Researcher: How can a nanobody grip a surface that mixes greasy side chains, exposed backbone and charges of both signs? That is the problem on bacterial Peptidase E.

The target is: MDRQIIAIGGGGFGRHPGTGIIEKYILQQSDKEKPNICFIPTATGDSDSYIVSYYTTLNKLNCKPTHLDFFKRTTDLEKLIKEQDVIFVGGGNTKSMLSVWKEWGLDTILKKAYMEGTIMSGVSAGAICWFEKGVTDSWVDKLNVMECLNFTRGNCCPHYDEEAERKPSLLKFINENLLSDCYAIDGGCAVHIKNDELYKAISFKNGKNTYLVRKENGKVNEVPLPRINIS

The starting binder is: QWQLVESGGGLVQAGGSLRLSCTASGFTFSIAAMGWYRQTAGNEREWVALIFSGGRTLYADSVKGRFTISRDNAKNTVYLQMNSLKPEDTAVYYCTAIAYIGGGLHELYWGQGTPVTVSS

Backbone model:
Amino acid sequence: MDRQIIAIGGGGFGRHPGTGIIEKYILQQSDKEKPNICFIPTATGDSDSYIVSYYTTLNKLNCKPTHLDFFKRTTDLEKLIKEQDVIFVGGGNTKSMLSVWKEWGLDTILKKAYMEGTIMSGVSAGAICWFEKGVTDSWVDKLNVMECLNFTRGNCCPHYDEEAERKPSLLKFINENLLSDCYAIDGGCAVHIKNDELYKAISFKNGKNTYLVRKENGKVNEVPLPRINIS
Amino acid sequence: QWQLVESGGGLVQAGGSLRLSCTASGFTFSIAAMGWYRQTAGNEREWVALIFSGGRTLYADSVKGRFTISRDNAKNTVYLQMNSLKPEDTAVYYCTAIAYIGGGLHELYWGQGTPVTVSS
Repeated sequence: MDRQIIAIGGGGFGRHPGTGIIEKYILQQSDKEKPNICFIPTATGDSDSYIVSYYTTLNKLNCKPTHLDFFKRTTDLEKLIKEQDVIFVGGGNTKSMLSVWKEWGLDTILKKAYMEGTIMSGVSAGAICWFEKGVTDSWVDKLNVMECLNFTRGNCCPHYDEEAERKPSLLKFINENLLSDCYAIDGGCAVHIKNDELYKAISFKNGKNTYLVRKENGKVNEVPLPRINIS
Repeated sequence: QWQLVESGGGLVQAGGSLRLSCTASGFTFSIAAMGWYRQTAGNEREWVALIFSGGRTLYADSVKGRFTISRDNAKNTVYLQMNSLKPEDTAVYYCTAIAYIGGGLHELYWGQGTPVTVSS
């Protein structure tokens, strides 16, 4: 079974009523005719409006949508996750989300599902959480580097073109050796990782890119990745 | 098996009012979030309103101030009071439930729909 991660720099159902184009791409990666997809909105504390946006967008697509809640009665997480074809993790506070997941053992359960071919996906917090490290503002009003779940090698910076401090902060972090090679993902773009390798860089929005940012010969370089345009 | 049965749809003049009802069975109504979606001709379903088990409500911008959602847990019934109706409110209205299905998992259930026509 292929191991897959689809990490989105920004956009999708949580930003405003979406076309469903990003979500449709994710669903199409499943072998199932009508995939079971589970939204995990932990990073916002299960924001009601985010959950409504999820169902509003996903009910239009050929899938069976559910969502997972940790702030009510939660039992038998392993069985529930094993039944899913696709996991979608929402944006929000990465540090808070990972703390809740680790307390419930969801991180270990998701890792097992990932290794068995369940498609992992997400935006912002839900994009970076799968990598070794991510760029986040989870605990102060500035960007930092955070260790994440290490399902796949490499590092991730979402919202690359959406916040003025993202690019200068990422270049600084790499120059200071706080990060190694990093996928910098514009809003409306995704990286699709398959079996620990970049499979596709996707742009869902004209003029937007994903970059590989790394230090070579003492100099930080930002190289646009060859991309597939989907609109 | 669960069931959502809508009633109260029909034909009404612009500026008029209708009250939709939806009776639920086969799941624990008192802890479900209940709501309404609608589908205009040639378009996709759109969210209208949601009421949580504790009574907190959310509305789409297009209906705020004109529509009121309410629930009666004793009757397993959710209501949508639609006032100041406009021709663009013409749609099939679907009752929905975000139902707890165990282990922290929730699923969206759909009724069969009740048509509403607002004539000018």

Modeller: None of these binders has been made or assayed; structures and outcomes alike are predictions. Numbering is sequential along each chain, not by antibody convention. Each design alters the best binder so far, the parent.

Researcher: What does Leu58→Arg + Leu105→Asn + Leu108→Ile do? Leu58 meets target Asp48, Leu105 target Leu68 and Leu80, and Leu108 target Tyr55.

Modeller: It scores far below the parent, with no reliable binding geometry. Placing polar asparagine against leucines may be costly, but no change is isolated.

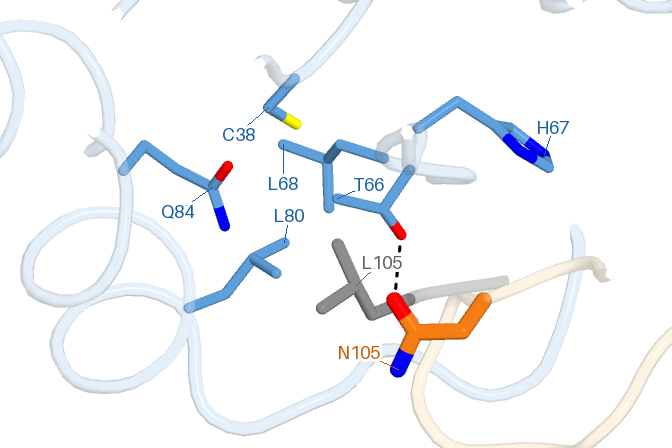
Leu105→Asn near target Leu68 and Leu80, with the old side chain gray, the new orange and target residues blue. These views use one predicted model apiece and draw its polar contacts as dashes; the description keeps to bonds found in a majority of the models.

Researcher: And Gly103→Pro + His106→Tyr in CDR3? Gly103 grazes the target around Thr74, while His106 hydrogen-bonds to target Tyr55, His67 and Asp69.

Modeller: Predicted binding is greatly reduced, and the binder's placement is uncertain. Proline may restrict the loop, or tyrosine crowd it.

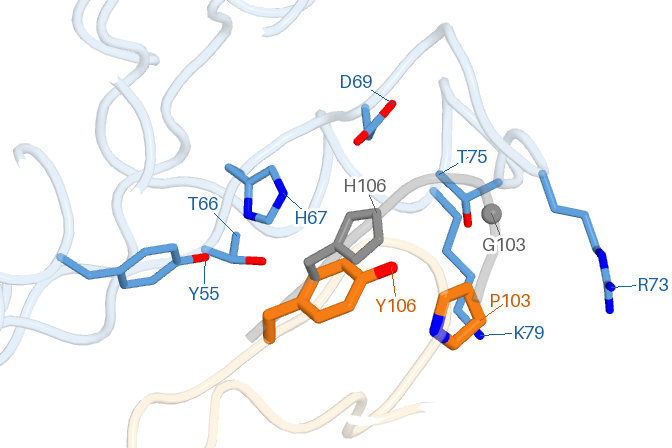
Gly103→Pro + His106→Tyr with target Tyr55, His67, Asp69 and Arg73.

Researcher: What about Tyr100→Leu + Gly102→Arg + Glu107→Arg? Respectively, the old residues hydrogen-bond to target Arg73's backbone, brush target Leu80 and rest on target Thr66.

Modeller: This scores above the parent and replaces it. Arg102 lies against target Leu80 and forms a salt bridge with Glu83, plausibly outweighing repulsion from nearby Lys79. Arg107 keeps the Thr66 contact. Leu100 has no lasting partner, binder Leu105 leaves target Leu68, and binder His106 loses its hydrogen bond to Asp69.

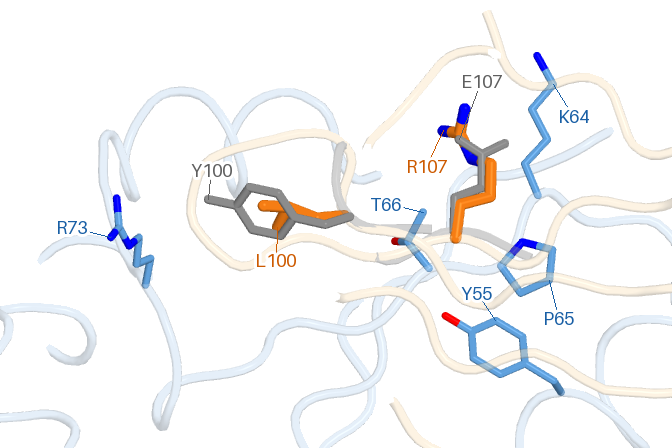
Tyr100→Leu + Glu107→Arg with target Thr66 and Arg73.

Researcher: Binder Gly104 pairs its backbone with those of target Asp69 and Arg73. How does Gly104→Val fare?

Modeller: The modelled interaction gets much weaker. Valine touches target Leu68, Asp69, Lys72 and Thr74, but the Arg73 bond disappears. Its branched side chain probably distorts a turn suited to glycine.

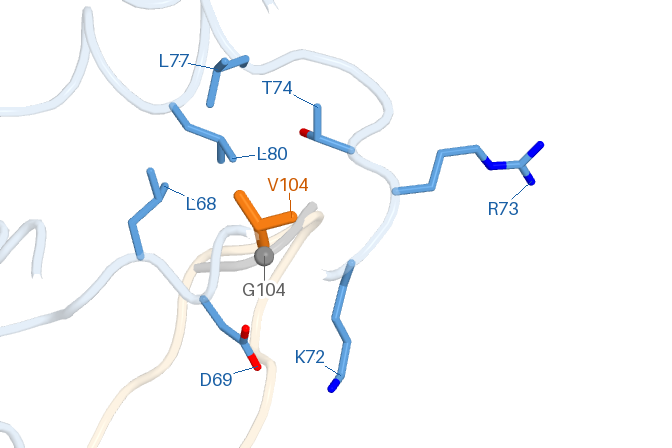
Gly104→Val with target Leu68, Asp69 and Arg73.

Researcher: And Thr57→Arg, at a CDR2 position without a consistent target contact?

Modeller: Predicted binding is improved, and the change is kept. Arginine finds no consistent partner either, so contacts don't explain the gain.

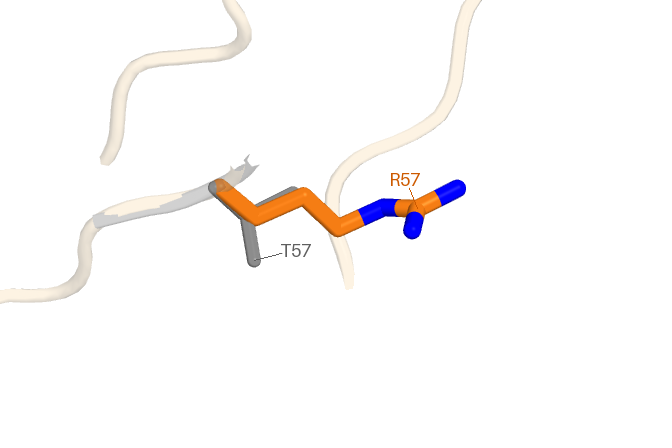
Thr57→Arg, with no target residue near enough to draw.

Researcher: Binder Ala32, in CDR1, also lacks a stable contact. What of Ala32→Leu?

Modeller: It scores below the parent. Leucine does not engage the target, leaving the cause unclear.

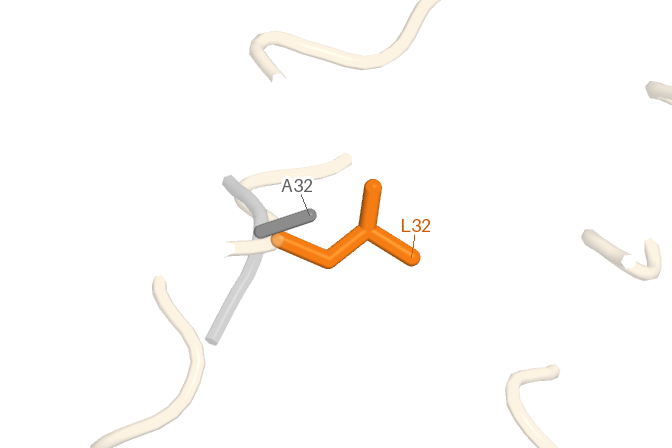
Ala32→Leu, with no target residue within drawing range.

Researcher: Consider Gly103→Leu + Leu105→Tyr. Gly103 skims the target's Arg73–Thr75 loop, and Leu105 now sits against target Thr66 and Leu80.

Modeller: Predicted binding is sharply reduced. Leu103 hydrogen-bonds to target Thr75 through its backbone, and Tyr105 to target Thr66 and Gln84, but binder Arg102 comes off Leu80. The added bulk may shift CDR3 out of a better fit.

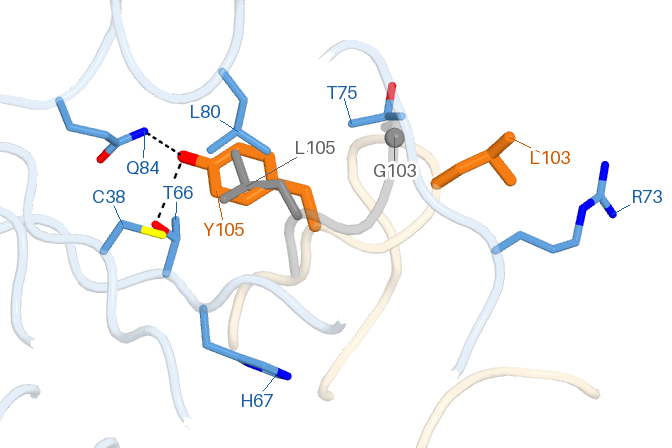
Gly103→Leu + Leu105→Tyr with target Thr66, Thr75, Leu80 and Gln84.

Researcher: What about Ala32→Leu + Ser53→Asp? Neither old residue holds on to the target.

Modeller: It scores far above the parent, and both changes carry forward. Asp53 forms a salt bridge with target Lys72, and Leu32 brushes His67 and Lys72. Packing on target Val52 and Thr56 increases, though binder Glu44 loses its bridge to Lys60. Since Leu32 alone scores lower, Asp53 likely drives the gain, possibly in concert with it.

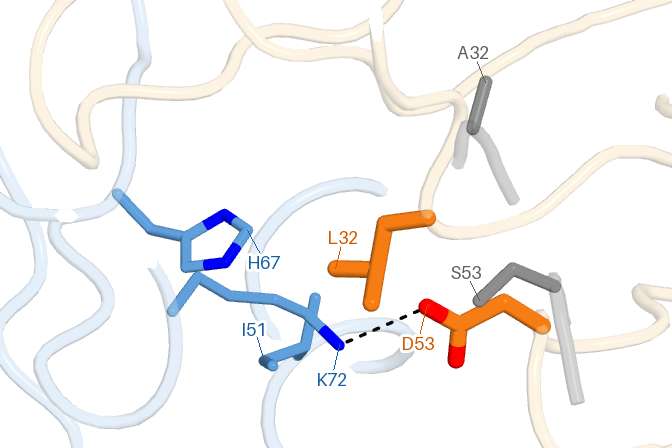
Ala32→Leu + Ser53→Asp with target Ile51, His67 and Lys72.

Researcher: And Phe29→Trp + Phe52→Asn + His106→Asn? Phe29 grazes target Arg73, Phe52 covers target Asp48 and Val52, and His106 leans on target His67 and Asp69.

Modeller: The modelled interaction gets weaker. Trp29 has no steady partner, and Asn52 hydrogen-bonds to Asp48 but loses Val52. Asn106 keeps the backbone bonds but loses Asp69. Less ring packing may be responsible.

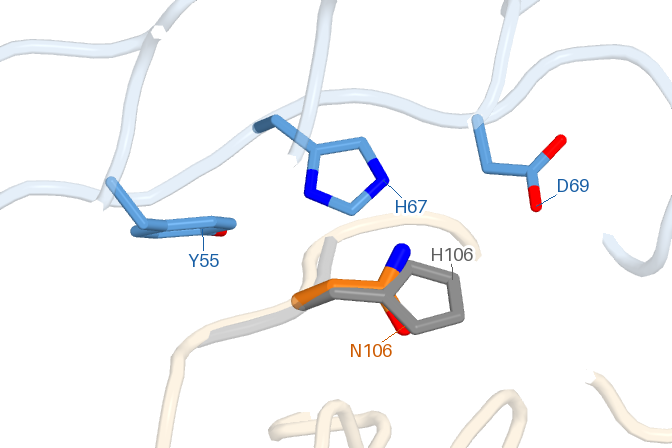
His106→Asn with target Tyr55, His67 and Asp69.

Researcher: How about Gly104→Met + Leu105→Gln? Gly104 bonds to target Asp69's backbone, and Leu105 contacts target Thr66 and Leu80.

Modeller: That falls far below the parent. Those contacts persist, Met104 reaches target Leu68, Phe70, Thr74 and Trp104, and Gln105 hydrogen-bonds to Thr66. Loop strain or burial of a polar amide could outweigh the additions.

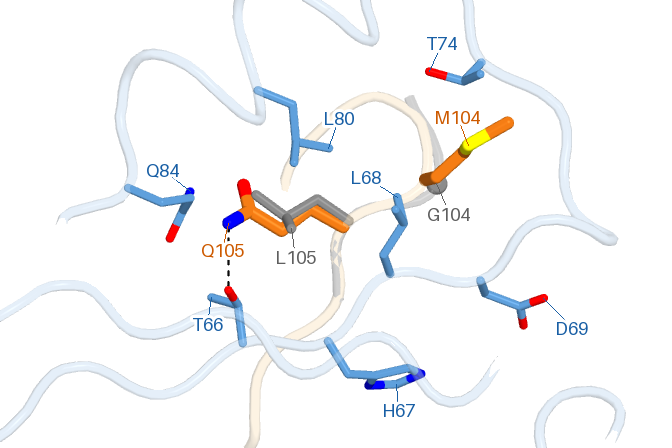
Gly104→Met + Leu105→Gln with target Thr66, Leu68, Asp69 and Leu80.

Researcher: What happens with Asp53→Ser + Arg102→Ser? The old residues pair with target Lys72 and Glu83, respectively.

Modeller: Predicted binding is reduced. Both salt bridges vanish, and Ser102 only skims target Leu80. This suggests the charge pairs help, without separating their contributions.

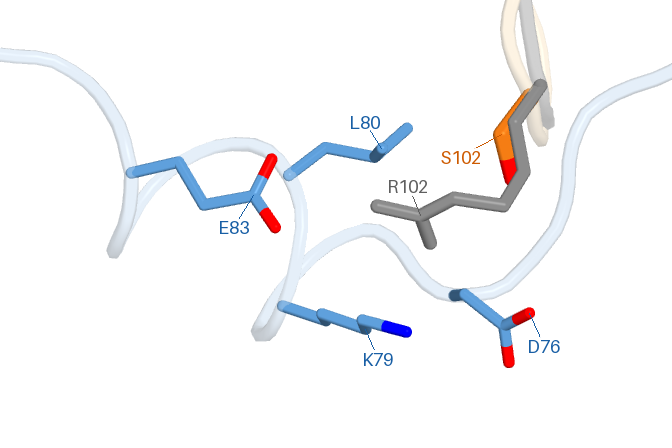
Arg102→Ser with target Lys79, Leu80 and Glu83.

Researcher: And Leu58→His + Arg102→Trp + Gly104→Asp? Leu58 touches target Asp48 and Ser49, Arg102 target Leu80 and Glu83, and Gly104 target Asp69.

Modeller: The modelled interaction gets far weaker. His58 hydrogen-bonds to Asp48, Trp102 lies on target Lys79 and Leu80 without the salt bridge, and Asp104 adds contact with target Arg73. Losing the bridge or glycine's flexibility could explain it.

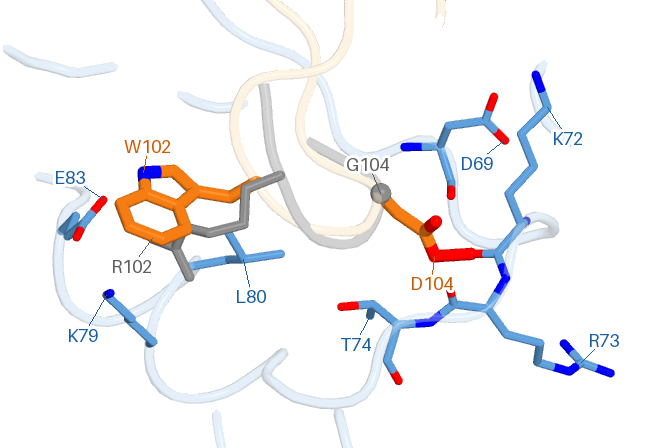
Arg102→Trp + Gly104→Asp with target Asp69, Arg73, Lys79 and Glu83.

Researcher: What of Asp53→Ile + His106→Thr? Asp53 pairs with target Lys72, and His106 lies along target His67 and Asp69.

Modeller: It scores far below the parent, with no dependable arrangement of the complex. Isoleucine cannot form a salt bridge, and threonine may substitute poorly for a flat ring.

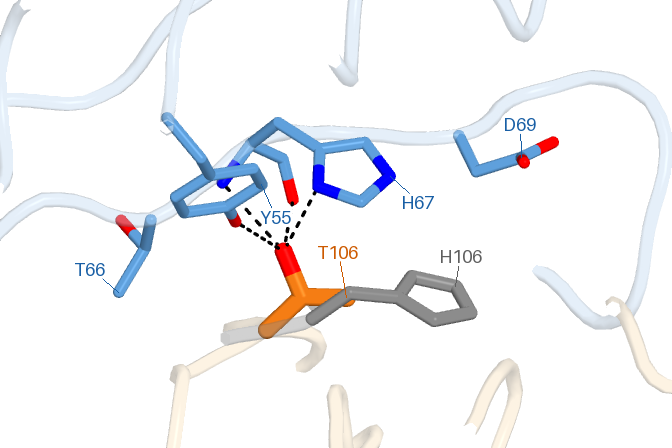
His106→Thr with target Tyr55, His67 and Asp69.

Researcher: And Leu32→Ser + Arg107→Glu? Leu32 lightly touches target His67 and Lys72, as Arg107 does target Tyr55, Pro65 and Thr66.

Modeller: Predicted binding is reduced. Ser32 still grazes Lys72, Glu107 settles on Thr66, and binder His106 regains its hydrogen bond to target Asp69. These contacts don't account for the decline.

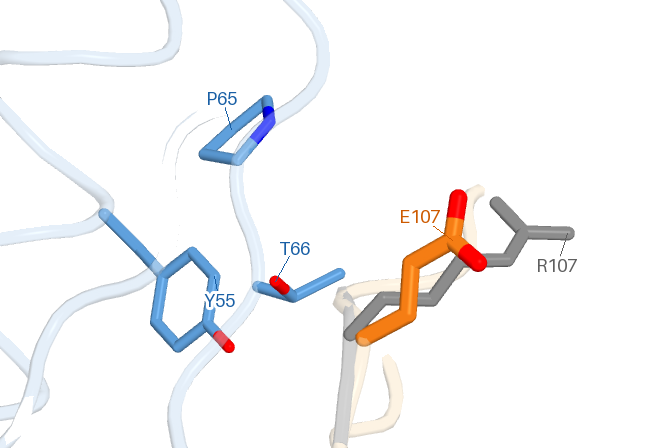
Arg107→Glu with target Tyr55, Pro65 and Thr66.

Researcher: Starting from those same light contacts, what does Arg107→Met do alone?

Modeller: The modelled interaction gets much weaker, and the binder cannot be placed with confidence. Arginine and glutamate both support a defined complex, so this position may prefer a charged, water-loving side chain.

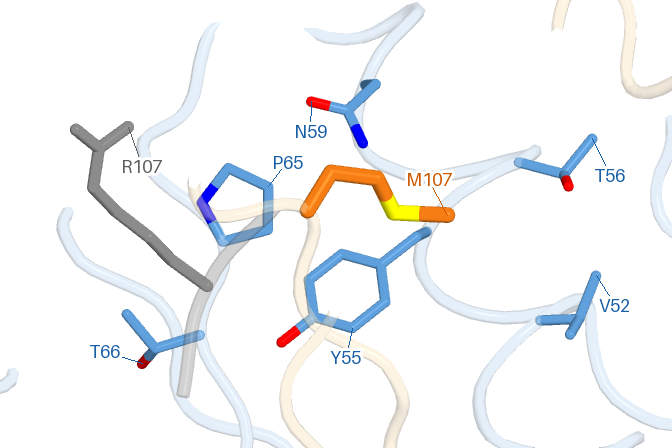
Arg107→Met laid onto the parent's pose, with target Tyr55, Pro65 and Thr66.

Researcher: What about Leu32→Ser + His106→Gly? Leu32 brushes target His67 and Lys72. His106 rests on target His67 and Asp69, its backbone bonding to Tyr55 and His67.

Modeller: It scores below the parent. Gly106 keeps the backbone bonds without the packing, and Ser32 grazes Lys72. Binder Leu100 gains contact with Lys72, while binder Ile98 leaves Tyr55. The missing ring may matter, though Ser32 could contribute.

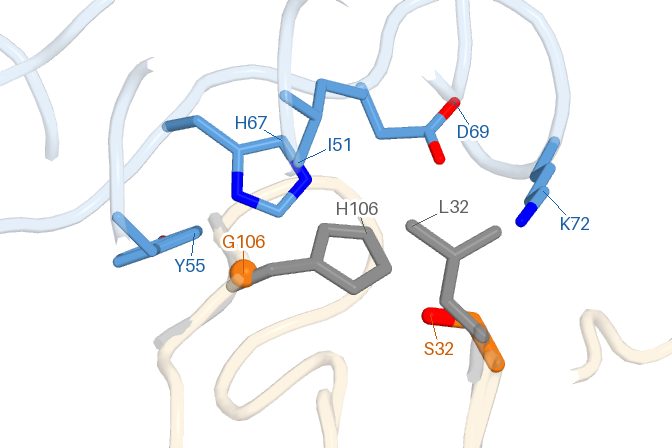
Leu32→Ser + His106→Gly with target Tyr55, His67, Asp69 and Lys72.

Researcher: Which design is best overall?

Modeller: The one carrying Ala32→Leu + Ser53→Asp + Thr57→Arg + Tyr100→Leu + Gly102→Arg + Glu107→Arg. It scores far above the start, with a confidently predicted interface.

Its sequence is: QWQLVESGGGLVQAGGSLRLSCTASGFTFSILAMGWYRQTAGNEREWVALIFDGGRRLYADSVKGRFTISRDNAKNTVYLQMNSLKPEDTAVYYCTAIALIRGGLHRLYWGQGTPVTVSS

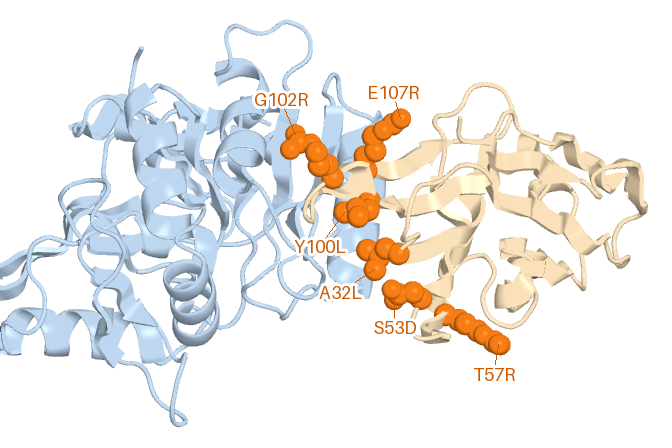
The whole final complex, with the target pale blue, the binder pale orange and side chains that differ from the start as orange spheres.

Researcher: So what does this target want from a binder?

Modeller: The predictions favor a CDR3 whose Gly104 and His106 pair backbone to backbone with target Asp69 and His67. Complementary charges flank it: binder Asp53 for target Lys72, and binder Arg102 for target Glu83. Nonpolar and aromatic side chains supply the packing, with binder Leu105 on target Leu80, binder Ile98 and Leu108 on target Tyr55, and binder Tyr37, Trp47, Leu50 and Phe52 along the target helix bearing Val52 and Thr56. Binder Arg57 and Arg107 are also favored, for less evident reasons.

They argue against valine at binder position 104 and methionine at 107. Every design replacing binder Gly103, Gly104, Leu105 or His106 scores lower, although most combine several changes. Keep that stretch's shape and avoid adding bulk merely for contacts, since extra contacts there repeatedly accompany weaker predicted binding.